Side chain choices in a minibinder for the chaperone Skp

The surface this binder covers on Skp, a molecular chaperone from Cloacibacillus, is mostly helical. It includes a helix face bearing aromatic side chains, a stretch rich in charged and polar residues, and a short segment of small residues that runs into a loop. The binder is an 82-residue helical miniprotein. All structures and binding effects described here are predicted, not measured.

The target sequence, which may be one domain of the protein: MNIKKAAASILAAAIAAASPFSPLPARAQEVAVVDVVRVVDASVPGKAGQRYIDGLKKELDAELENFKKSLGEIKEDDPRLARKQAQLSARYQSEFSRVTGLLTAELRRVTSEWLNGNKQGATVVIPAGTTLAAAPESDVNAEILRRLNTAAIDFSLKETGKGDRVK

The starting binder: MKEELIEKLEKLLQKAPFVKSSYRNFNFLNELFNYVKQYKDDPIILETVIENYKKDMKEYAGDNEEFLKLAKEFIKTAKEIL

Computed backbone of the complex, before any changes:
């Protein structure tokens, strides 16, 4: 990401021109920035989650195709087809939410561990997606990615088995 | 107005699993959608989010023209909220 921003220019010039005292000797950072999407996507557990969800998509595509065949010749606007597509989309989004929840929980855990022990003076980590500009030294993507890569997540584990008794 | 545009974005997101797409493609749009909902009333933050995702759109689409078309429509609709 090329981050040559006019905002950074303006801020640096204003600080230098207005400061009548020596700069502080320590360079403490109170804010660190993480590109959540990029870090998760590049991570080992993130790629495993991608494979899990892409496998689901293949299953749902096949299920939809078999459903179409079972209906014989139908029009593209058949309401049975629309209902089936909505059902399958809901299953995809439900599993996507579960998988991303697991990934987000691990991201929060490793980020909190980094934050508690970091030597940069950071007290908070914010997502890059909502940030106007950030100095390169505030970017902790590589360190968070390294930590996230040690996580082991089993995406096939679900909490629904207890409730599967039928009366 | 804003509610109608958000509903349009939601319909576009519902189509994403059935466009030639992957987890990565869907996640890109889903994350943007959540930010749009969260910041629809804060035009400085919303514009920042949209521009950041617009810059990254080609990386996430790669050679997937079908997804790129969907993402372009999604981003165009999100900008109308501004």
């Amino acid at each position: 990401m090329n981050i040559k921003k006019a905002a950074a220019s303006i801020l640096a010039a204003a600080i230098a021109a207005a400061s009548p005292f020596s700069p502080l000797p320590a360079r403490a950072q109170e804010v660190a920035v993480v590109d959540v999407v990029r870090v998760v996507d590049a991570s080992v557990p993130g790629k495993a989650g991608q494979r899990y969800i892409d496998g689901l998509k293949k299953e749902l595509d096949a299920e939809l195709e078999n459903f179409k065949k079972s209906l014989g010749e139908i029009k593209e606007d058949d309401p049975r087809l629309a209902r089936k597509q909505a059902q399958l989309s809901a299953r995809y989004q439900s599993e996507f939410s579960r998988v991303t929840g697991l990934l987000t929980a691990e991201l929060r855990r490793v980020t909190s561990e980094w934050l508690n022990g970091n030597k940069q003076g950071a007290t908070v980590v914010i997502p890059a997606g909502t940030t106007l500009a950030a100095a390169p030294e505030s970017d902790v993507n590589a360190e968070i990615l390294r930590r996230l890569n040690t996580a082991a997540i089993d995406f096939s584990l679900k909490e629904t088995g207890k409730g599967d008794r039928v009366k | 107005m804003k509610e109608e545009l958000i509903e349009k974005l939601e319909k576009l997101l519902q189509k994403a699993p059935f466009v030639k797409s992957s987890y990565r493609n869907f996640n890109f749009l889903n994350e943007l959608f959540n930010y749009v909902k969260q910041y629809k009333d804060d035009p400085i933050i919303l514009e920042t989010v949209i521009e950041n995702y617009k810059k990254d759109m080609k990386e996430y689409a790669g050679d997937n023209e079908e997804f790129l078309k969907l993402a372009k429509e999604f981003i165009k609709t999100a900008k109308e909220i501004l």

Each step mutates the reference, meaning the best design so far, and is ranked against it. The starting binder is the first reference.

Step 1 is E59→K, which reverses the charge of a glutamate in binder helix 3 that forms a salt bridge with target R38. The variant ranks about level with the reference and is not kept. K59 has no steady partner, and the binder shifts: its F18 gains target L60 and L64, while its N30, Y35 and T48 lose their packing. The gains may offset the losses.

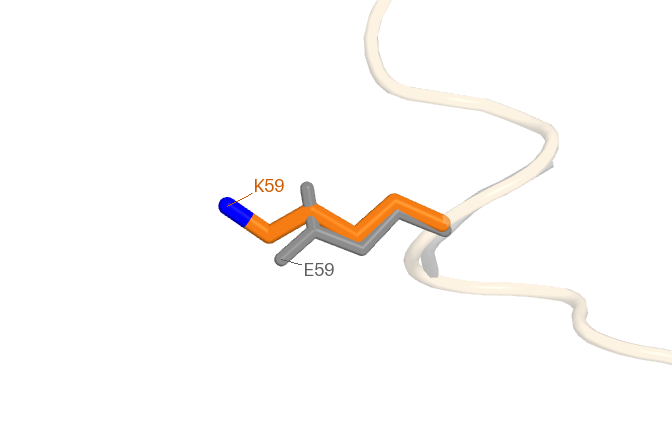
E59→K, with the old binder laid onto the new pose, the old side chain gray and the new one orange; target residues, blue in close-ups, are too distant to be drawn here. These views use one predicted model apiece and draw its polar contacts as dashes; some don't hold up in repeat predictions, and the text doesn't count them.

Step 2 combines S21→W/N52→S. Binder S21 lies in a loop and grazes target K57, while N52, in helix 3, hydrogen bonds to the backbone of target G129. The pair ranks far lower, and the binder can no longer be placed with confidence. Tryptophan may crowd the loop, or serine may be too short to reach G129, but the effects cannot be separated.

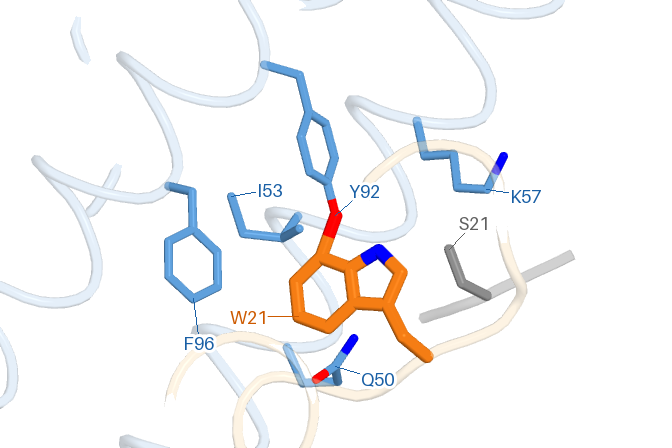
S21→W, with target Q50, I53, K57, Y92 and F96.

In step 3, V49→H replaces a helix 3 valine that rests against target T130. The calculation strongly disfavors it and finds no reliable binding arrangement. A larger, more polar ring probably fits poorly where the compact valine meets the threonine.

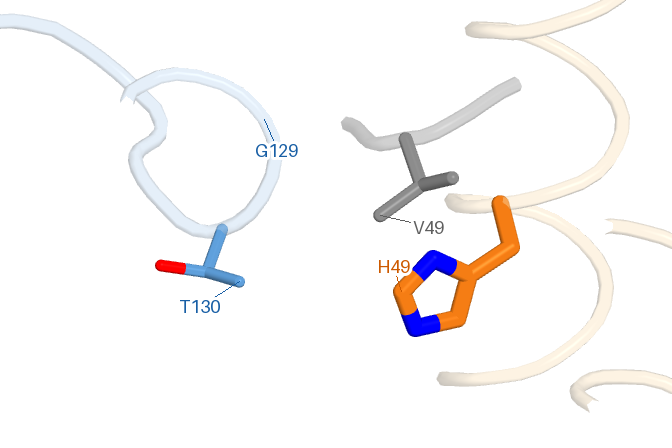
V49→H beside target G129 and T130.

Step 4, N30→Q, lengthens an amide side chain in binder helix 2 that lies against target F96. It ranks lower, and its position on Skp is uncertain. The contacts do not explain why so modest a change is costly.

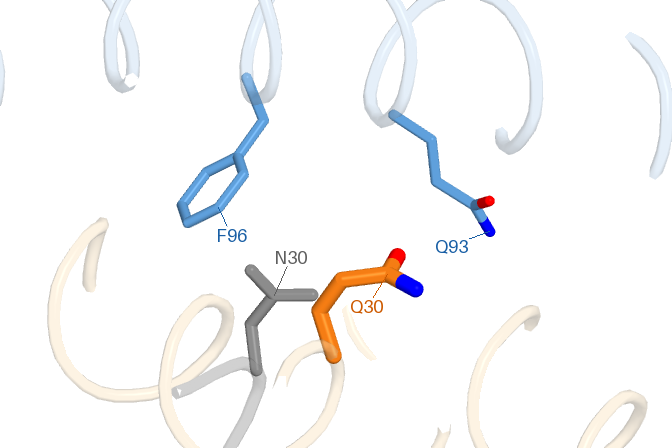
N30→Q near target Q93 and F96.

Step 5 is P17→V in binder helix 1. The proline touches target Y92, and its backbone hydrogen bonds to target K57. This variant ranks higher and becomes the reference. V17 gives up the hydrogen bond but sits against both S89 and Y92 of the target. Binder Q14 now reaches S89 too, and binder F18 adds target L64. Trading proline's rigid ring for a branched hydrophobic side chain may let helix 1 settle more snugly on Skp.

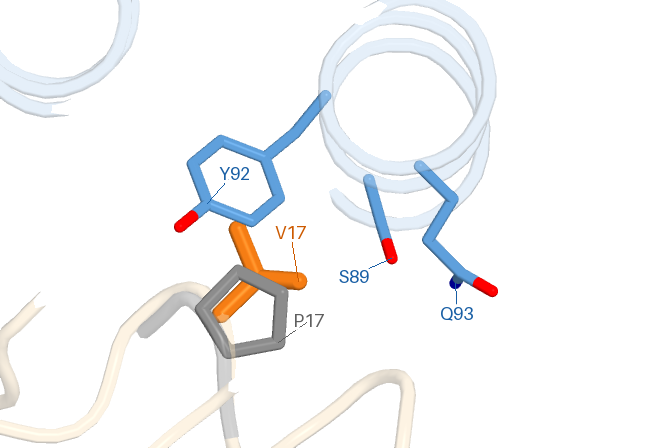
P17→V, with target S89, Y92 and Q93.

Step 6 pairs Q14→N/R24→H. In the reference, binder Q14 leans on target S89, and binder R24 forms a salt bridge from helix 2 to target D41. The combination is disfavored. N14 hydrogen bonds to target Q93, and H24 packs against and hydrogen bonds to target Q50, but the D41 bridge is gone, as is the one from binder E59 to target R38. The new hydrogen bonds may not repay the lost charge pairing, though neither mutation is tested alone.

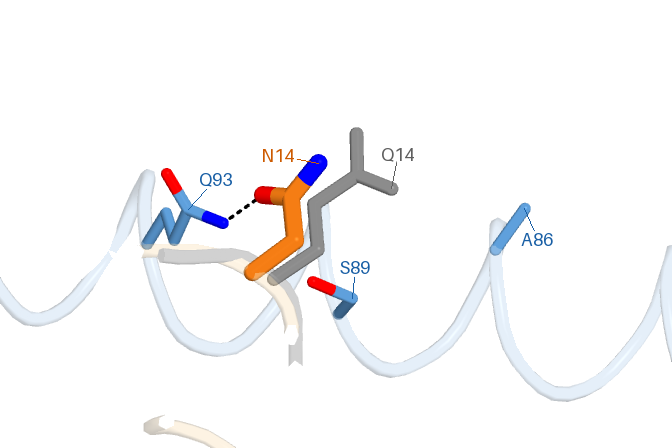
Q14→N, with target A86, S89 and Q93.

Step 7 makes Y23→T in binder helix 2. The tyrosine nestles among target Q50, I53 and F96, with a hydrogen bond from its backbone to target D54. The design ranks far lower and has no dependable pose. Threonine is probably too small to span the target helices that the ring touches.

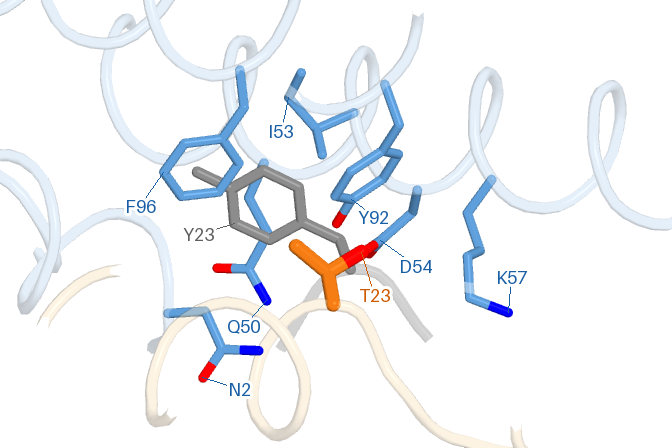
Y23→T among target residues including Q50, I53, D54 and F96.

Step 8 is N30→M/N52→S, changing the binder asparagines that meet target F96 and the G129 backbone, respectively. It is strongly disfavored. M30 still lies against F96, but S52 has no lasting contact. Hydrogen bonds appear from the binder's V19 backbone to target K57 and from its Y23 to target T100, without rescuing the design. The lost G129 bond is a plausible cause, since step 2 also includes N52→S, but neither step isolates that mutation.

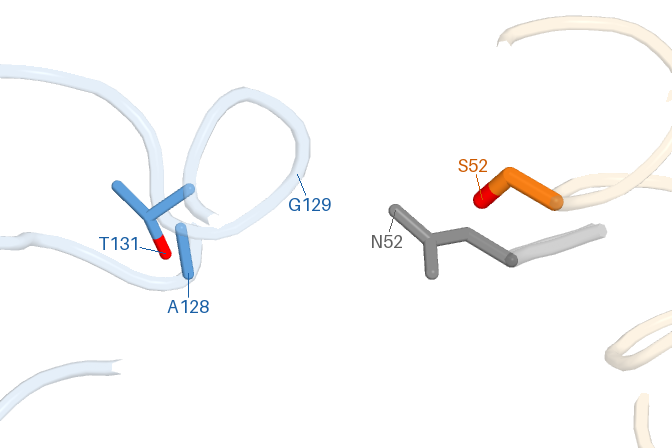
N52→S beside target A128, G129 and T131.

Step 9, P43→D, alters a proline in binder helix 3 that has no steady contact with Skp. The variant falls far below the reference, with no trustworthy placement. Direct contacts offer no explanation, although the proline might help set the shape of the turn leading into the helix.

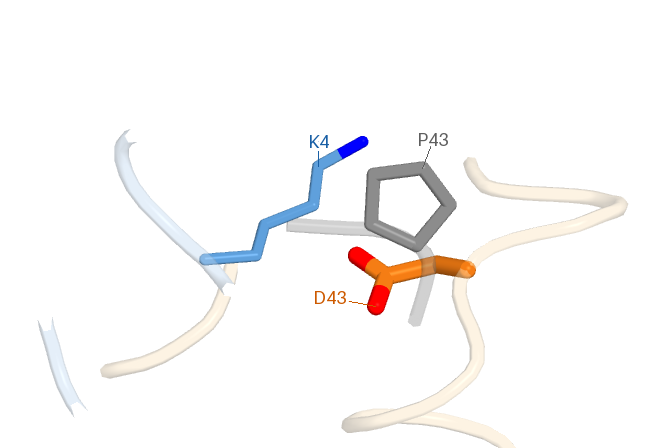
P43→D, with the variant laid onto the earlier design's pose and target K4 drawn.

Step 10 brings together D42→W/Y60→I. Binder D42 is a loop residue without a regular target partner, and Y60, in helix 3, covers target V37. The calculation ranks this pair far lower and cannot settle on a pose. Isoleucine may not reach V37 as the ring does, or tryptophan may disturb the loop, and both could contribute.

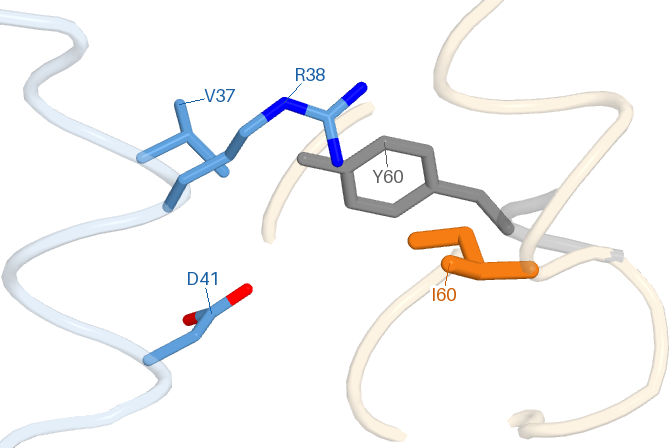
Y60→I, with the variant laid onto the earlier design's pose near target V37, R38 and D41.

Step 11, Y23→K, returns to the binder tyrosine that sits among target Q50, I53 and F96. Lysine is strongly disfavored, leaving the binding arrangement unresolved. Since both a short polar side chain and a long charged one fare badly, the site probably depends on the broad surface of the ring.

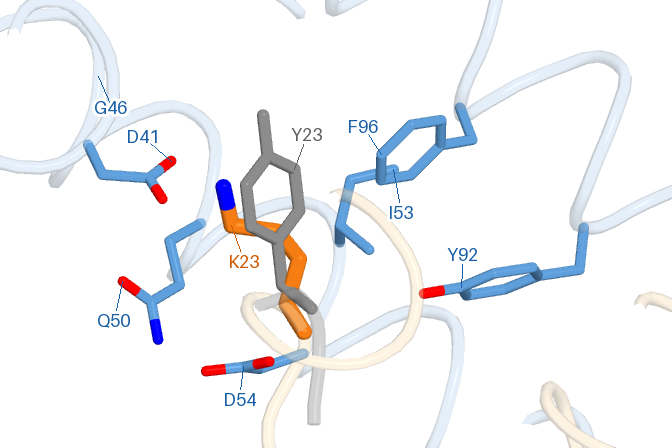
Y23→K, with surrounding target residues including Q50, I53, D54, Y92 and F96.

In step 12, N52→L puts a hydrophobic residue in place of the binder amide that bonds to the target's G129 backbone. It ranks far lower, and no convincing pose emerges. Leucine is close to asparagine in size, but its side chain cannot hydrogen bond. This single mutation suggests that the polar contact matters, in keeping with both variants that carry serine here.

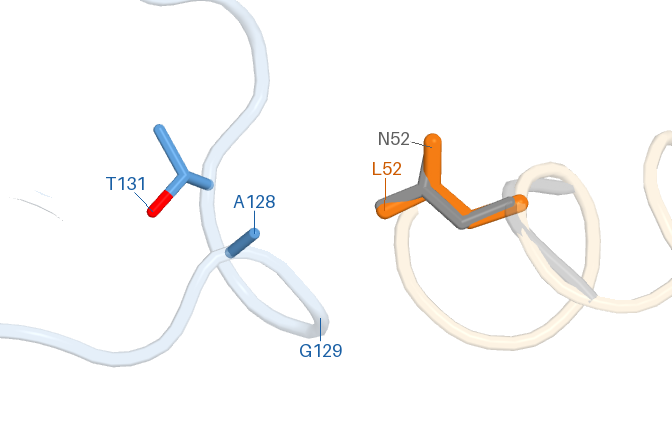
N52→L, with the variant laid onto the earlier design's pose beside target A128, G129 and T131.

Step 13 is L13→K, at a helix 1 position that only brushes target Q93. The ranking is essentially unchanged, so the reference keeps leucine. K13 does hydrogen bond to Q93, but a bond between flexible polar side chains may gain little over their contacts with water.

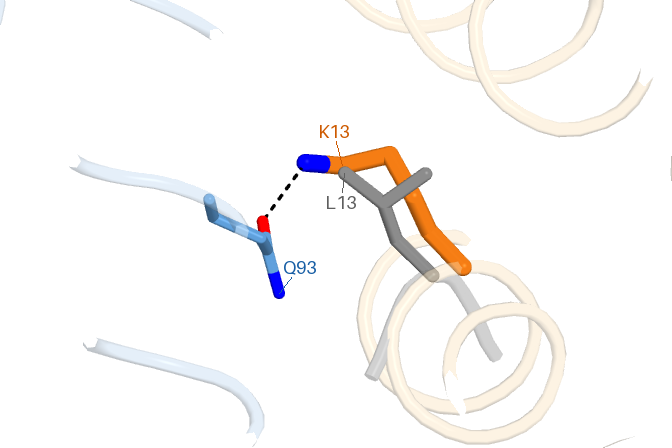
L13→K next to target Q93.

Step 14, N30→Y, swaps the binder asparagine on target F96 for an aromatic residue. The calculation has no clear preference, and the mutation is not carried forward. Y30 packs against target F96 and S97 and hydrogen bonds to S97, while binder Q14 loses touch with target S89. The local gain may be balanced by that loss.

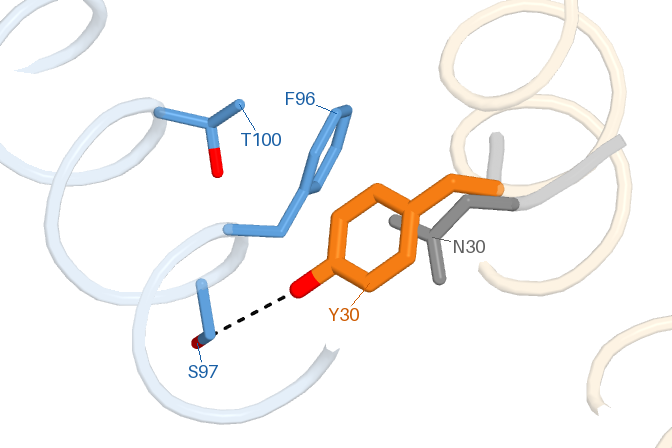
N30→Y, with target F96, S97 and T100.

Step 15 tries N30→K, placing a positive charge at the same contact with target F96. It ranks about even with the reference, which stays as it is. K30 still meets F96, presumably because the hydrocarbon part of lysine can stand in for asparagine against the ring.

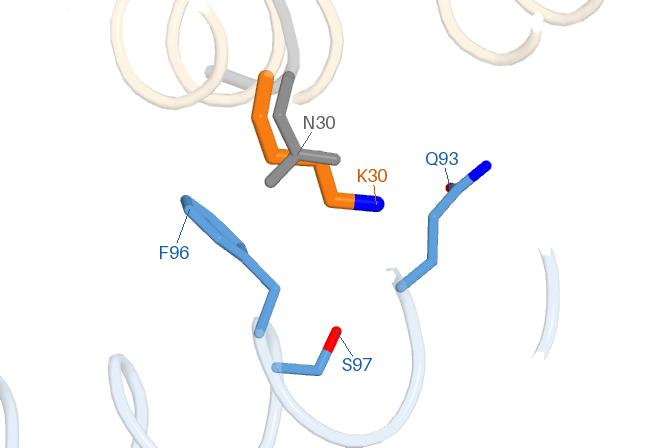
N30→K, with target Q93, F96 and S97.

Step 16 is F18→L in binder helix 1, where the phenylalanine contacts target L64, Q85, L88 and S89. The calculation favors it, and it joins P17→V in the reference. L18 retains only Q85, but binder V17 gains target Q93, and the binder's V19 backbone hydrogen bonds to target K57. The smaller side chain seems to let its neighbors fit better, even as it touches less of Skp itself.

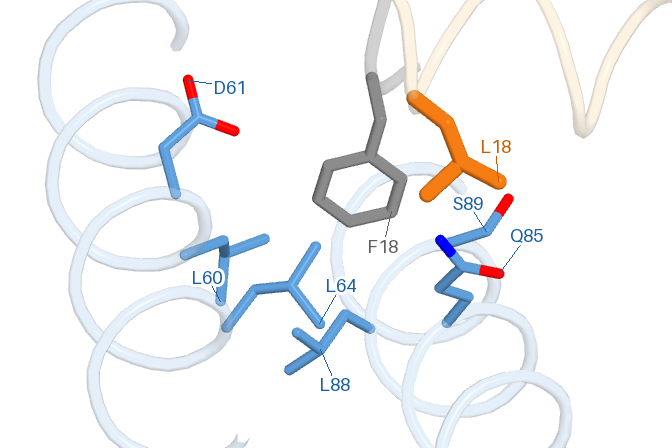
F18→L, with target L60, D61, L64, Q85, L88 and S89.

Step 17 combines S22→D/A61→V. Binder S22, in the loop before helix 2, lightly touches target D54 and Y92, while A61 in helix 3 has no stable target contact. The pair ranks higher, and both mutations enter the reference. D22 only skims D54 and V61 still has no partner on Skp, so the contacts do not account for the gain. Aspartate might stabilize the start of helix 2, or valine might improve packing within the binder, but neither can be credited alone.

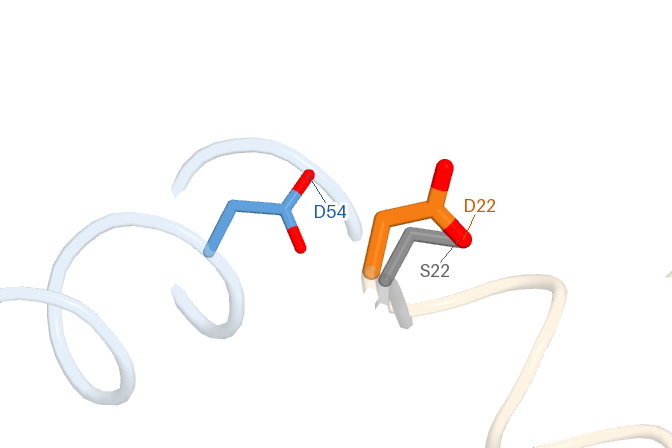
S22→D beside target D54.

Step 18, N30→E, introduces a negative charge where the binder meets target F96. It ranks far lower, without a reliable pose, and is dropped. A carboxylate may be poorly suited to the face of an aromatic ring. Charge cannot be the whole story, however, since neutral glutamine is also disfavored on an earlier reference. Nor can size, since tyrosine and lysine are tolerated.

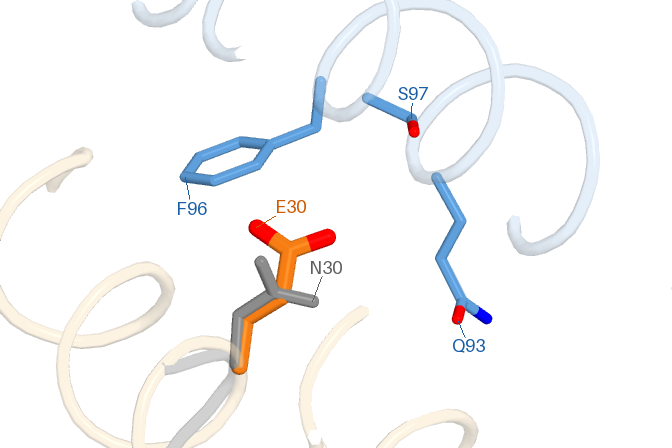
N30→E, with the variant laid onto the earlier design's pose near target Q93, F96 and S97.

The best design of the series is the reference from step 17, carrying P17→V/F18→L/S22→D/A61→V. It ranks far higher than the starting binder, and its interface is predicted with confidence.

Its sequence: MKEELIEKLEKLLQKAVLVKSDYRNFNFLNELFNYVKQYKDDPIILETVIENYKKDMKEYVGDNEEFLKLAKEFIKTAKEIL

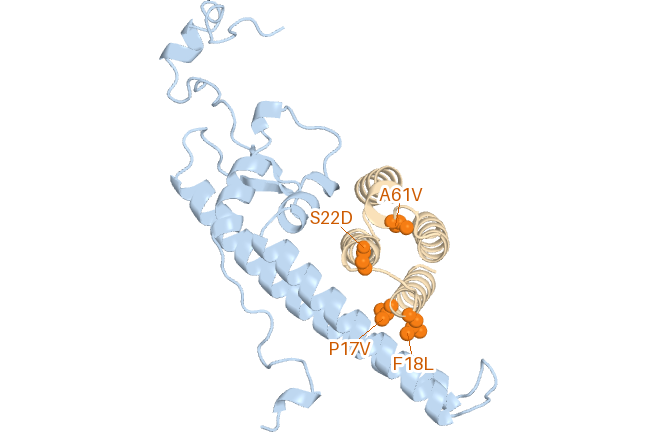
The whole final complex, with the target pale blue, the binder pale orange and the side chains that differ from the start shown as orange spheres.

Against this target, the predictions favor a binder that brings aromatic rings to the aromatic helix face. Binder Y23 lies among target Q50, I53, F96 and T100, and neither threonine nor lysine replaces it. Binder F26, which is never varied, covers target Y92, Q93 and F96. Nearby, binder position 30 accepts asparagine, tyrosine or lysine, while glutamine and especially glutamate are disfavored. In helix 1, the preference is for moderately sized aliphatic residues: valine at 17 against target S89, Y92 and Q93, and leucine at 18 against target Q85.

Around target G129 and T130, the predictions favor a compact hydrophobic residue at binder position 49 and a hydrogen-bonding asparagine at 52, with binder Y35 and Y39 also resting on T130. On the charged stretch, binder R24 pairs with target D41, binder D56 and E59 pair with target R38, and binder Y60 covers target V37. The E59 bridge appears dispensable on its own, while the case for keeping R24 and Y60 rests on double mutations. Away from the main contacts, the calculation prefers P43 to aspartate and favors D22 with V61 as a pair. For predicted binding, the clearest interface changes to avoid are removing the ring at 23, placing glutamate at 30 or histidine at 49, and giving up the hydrogen bond from 52 to the target backbone.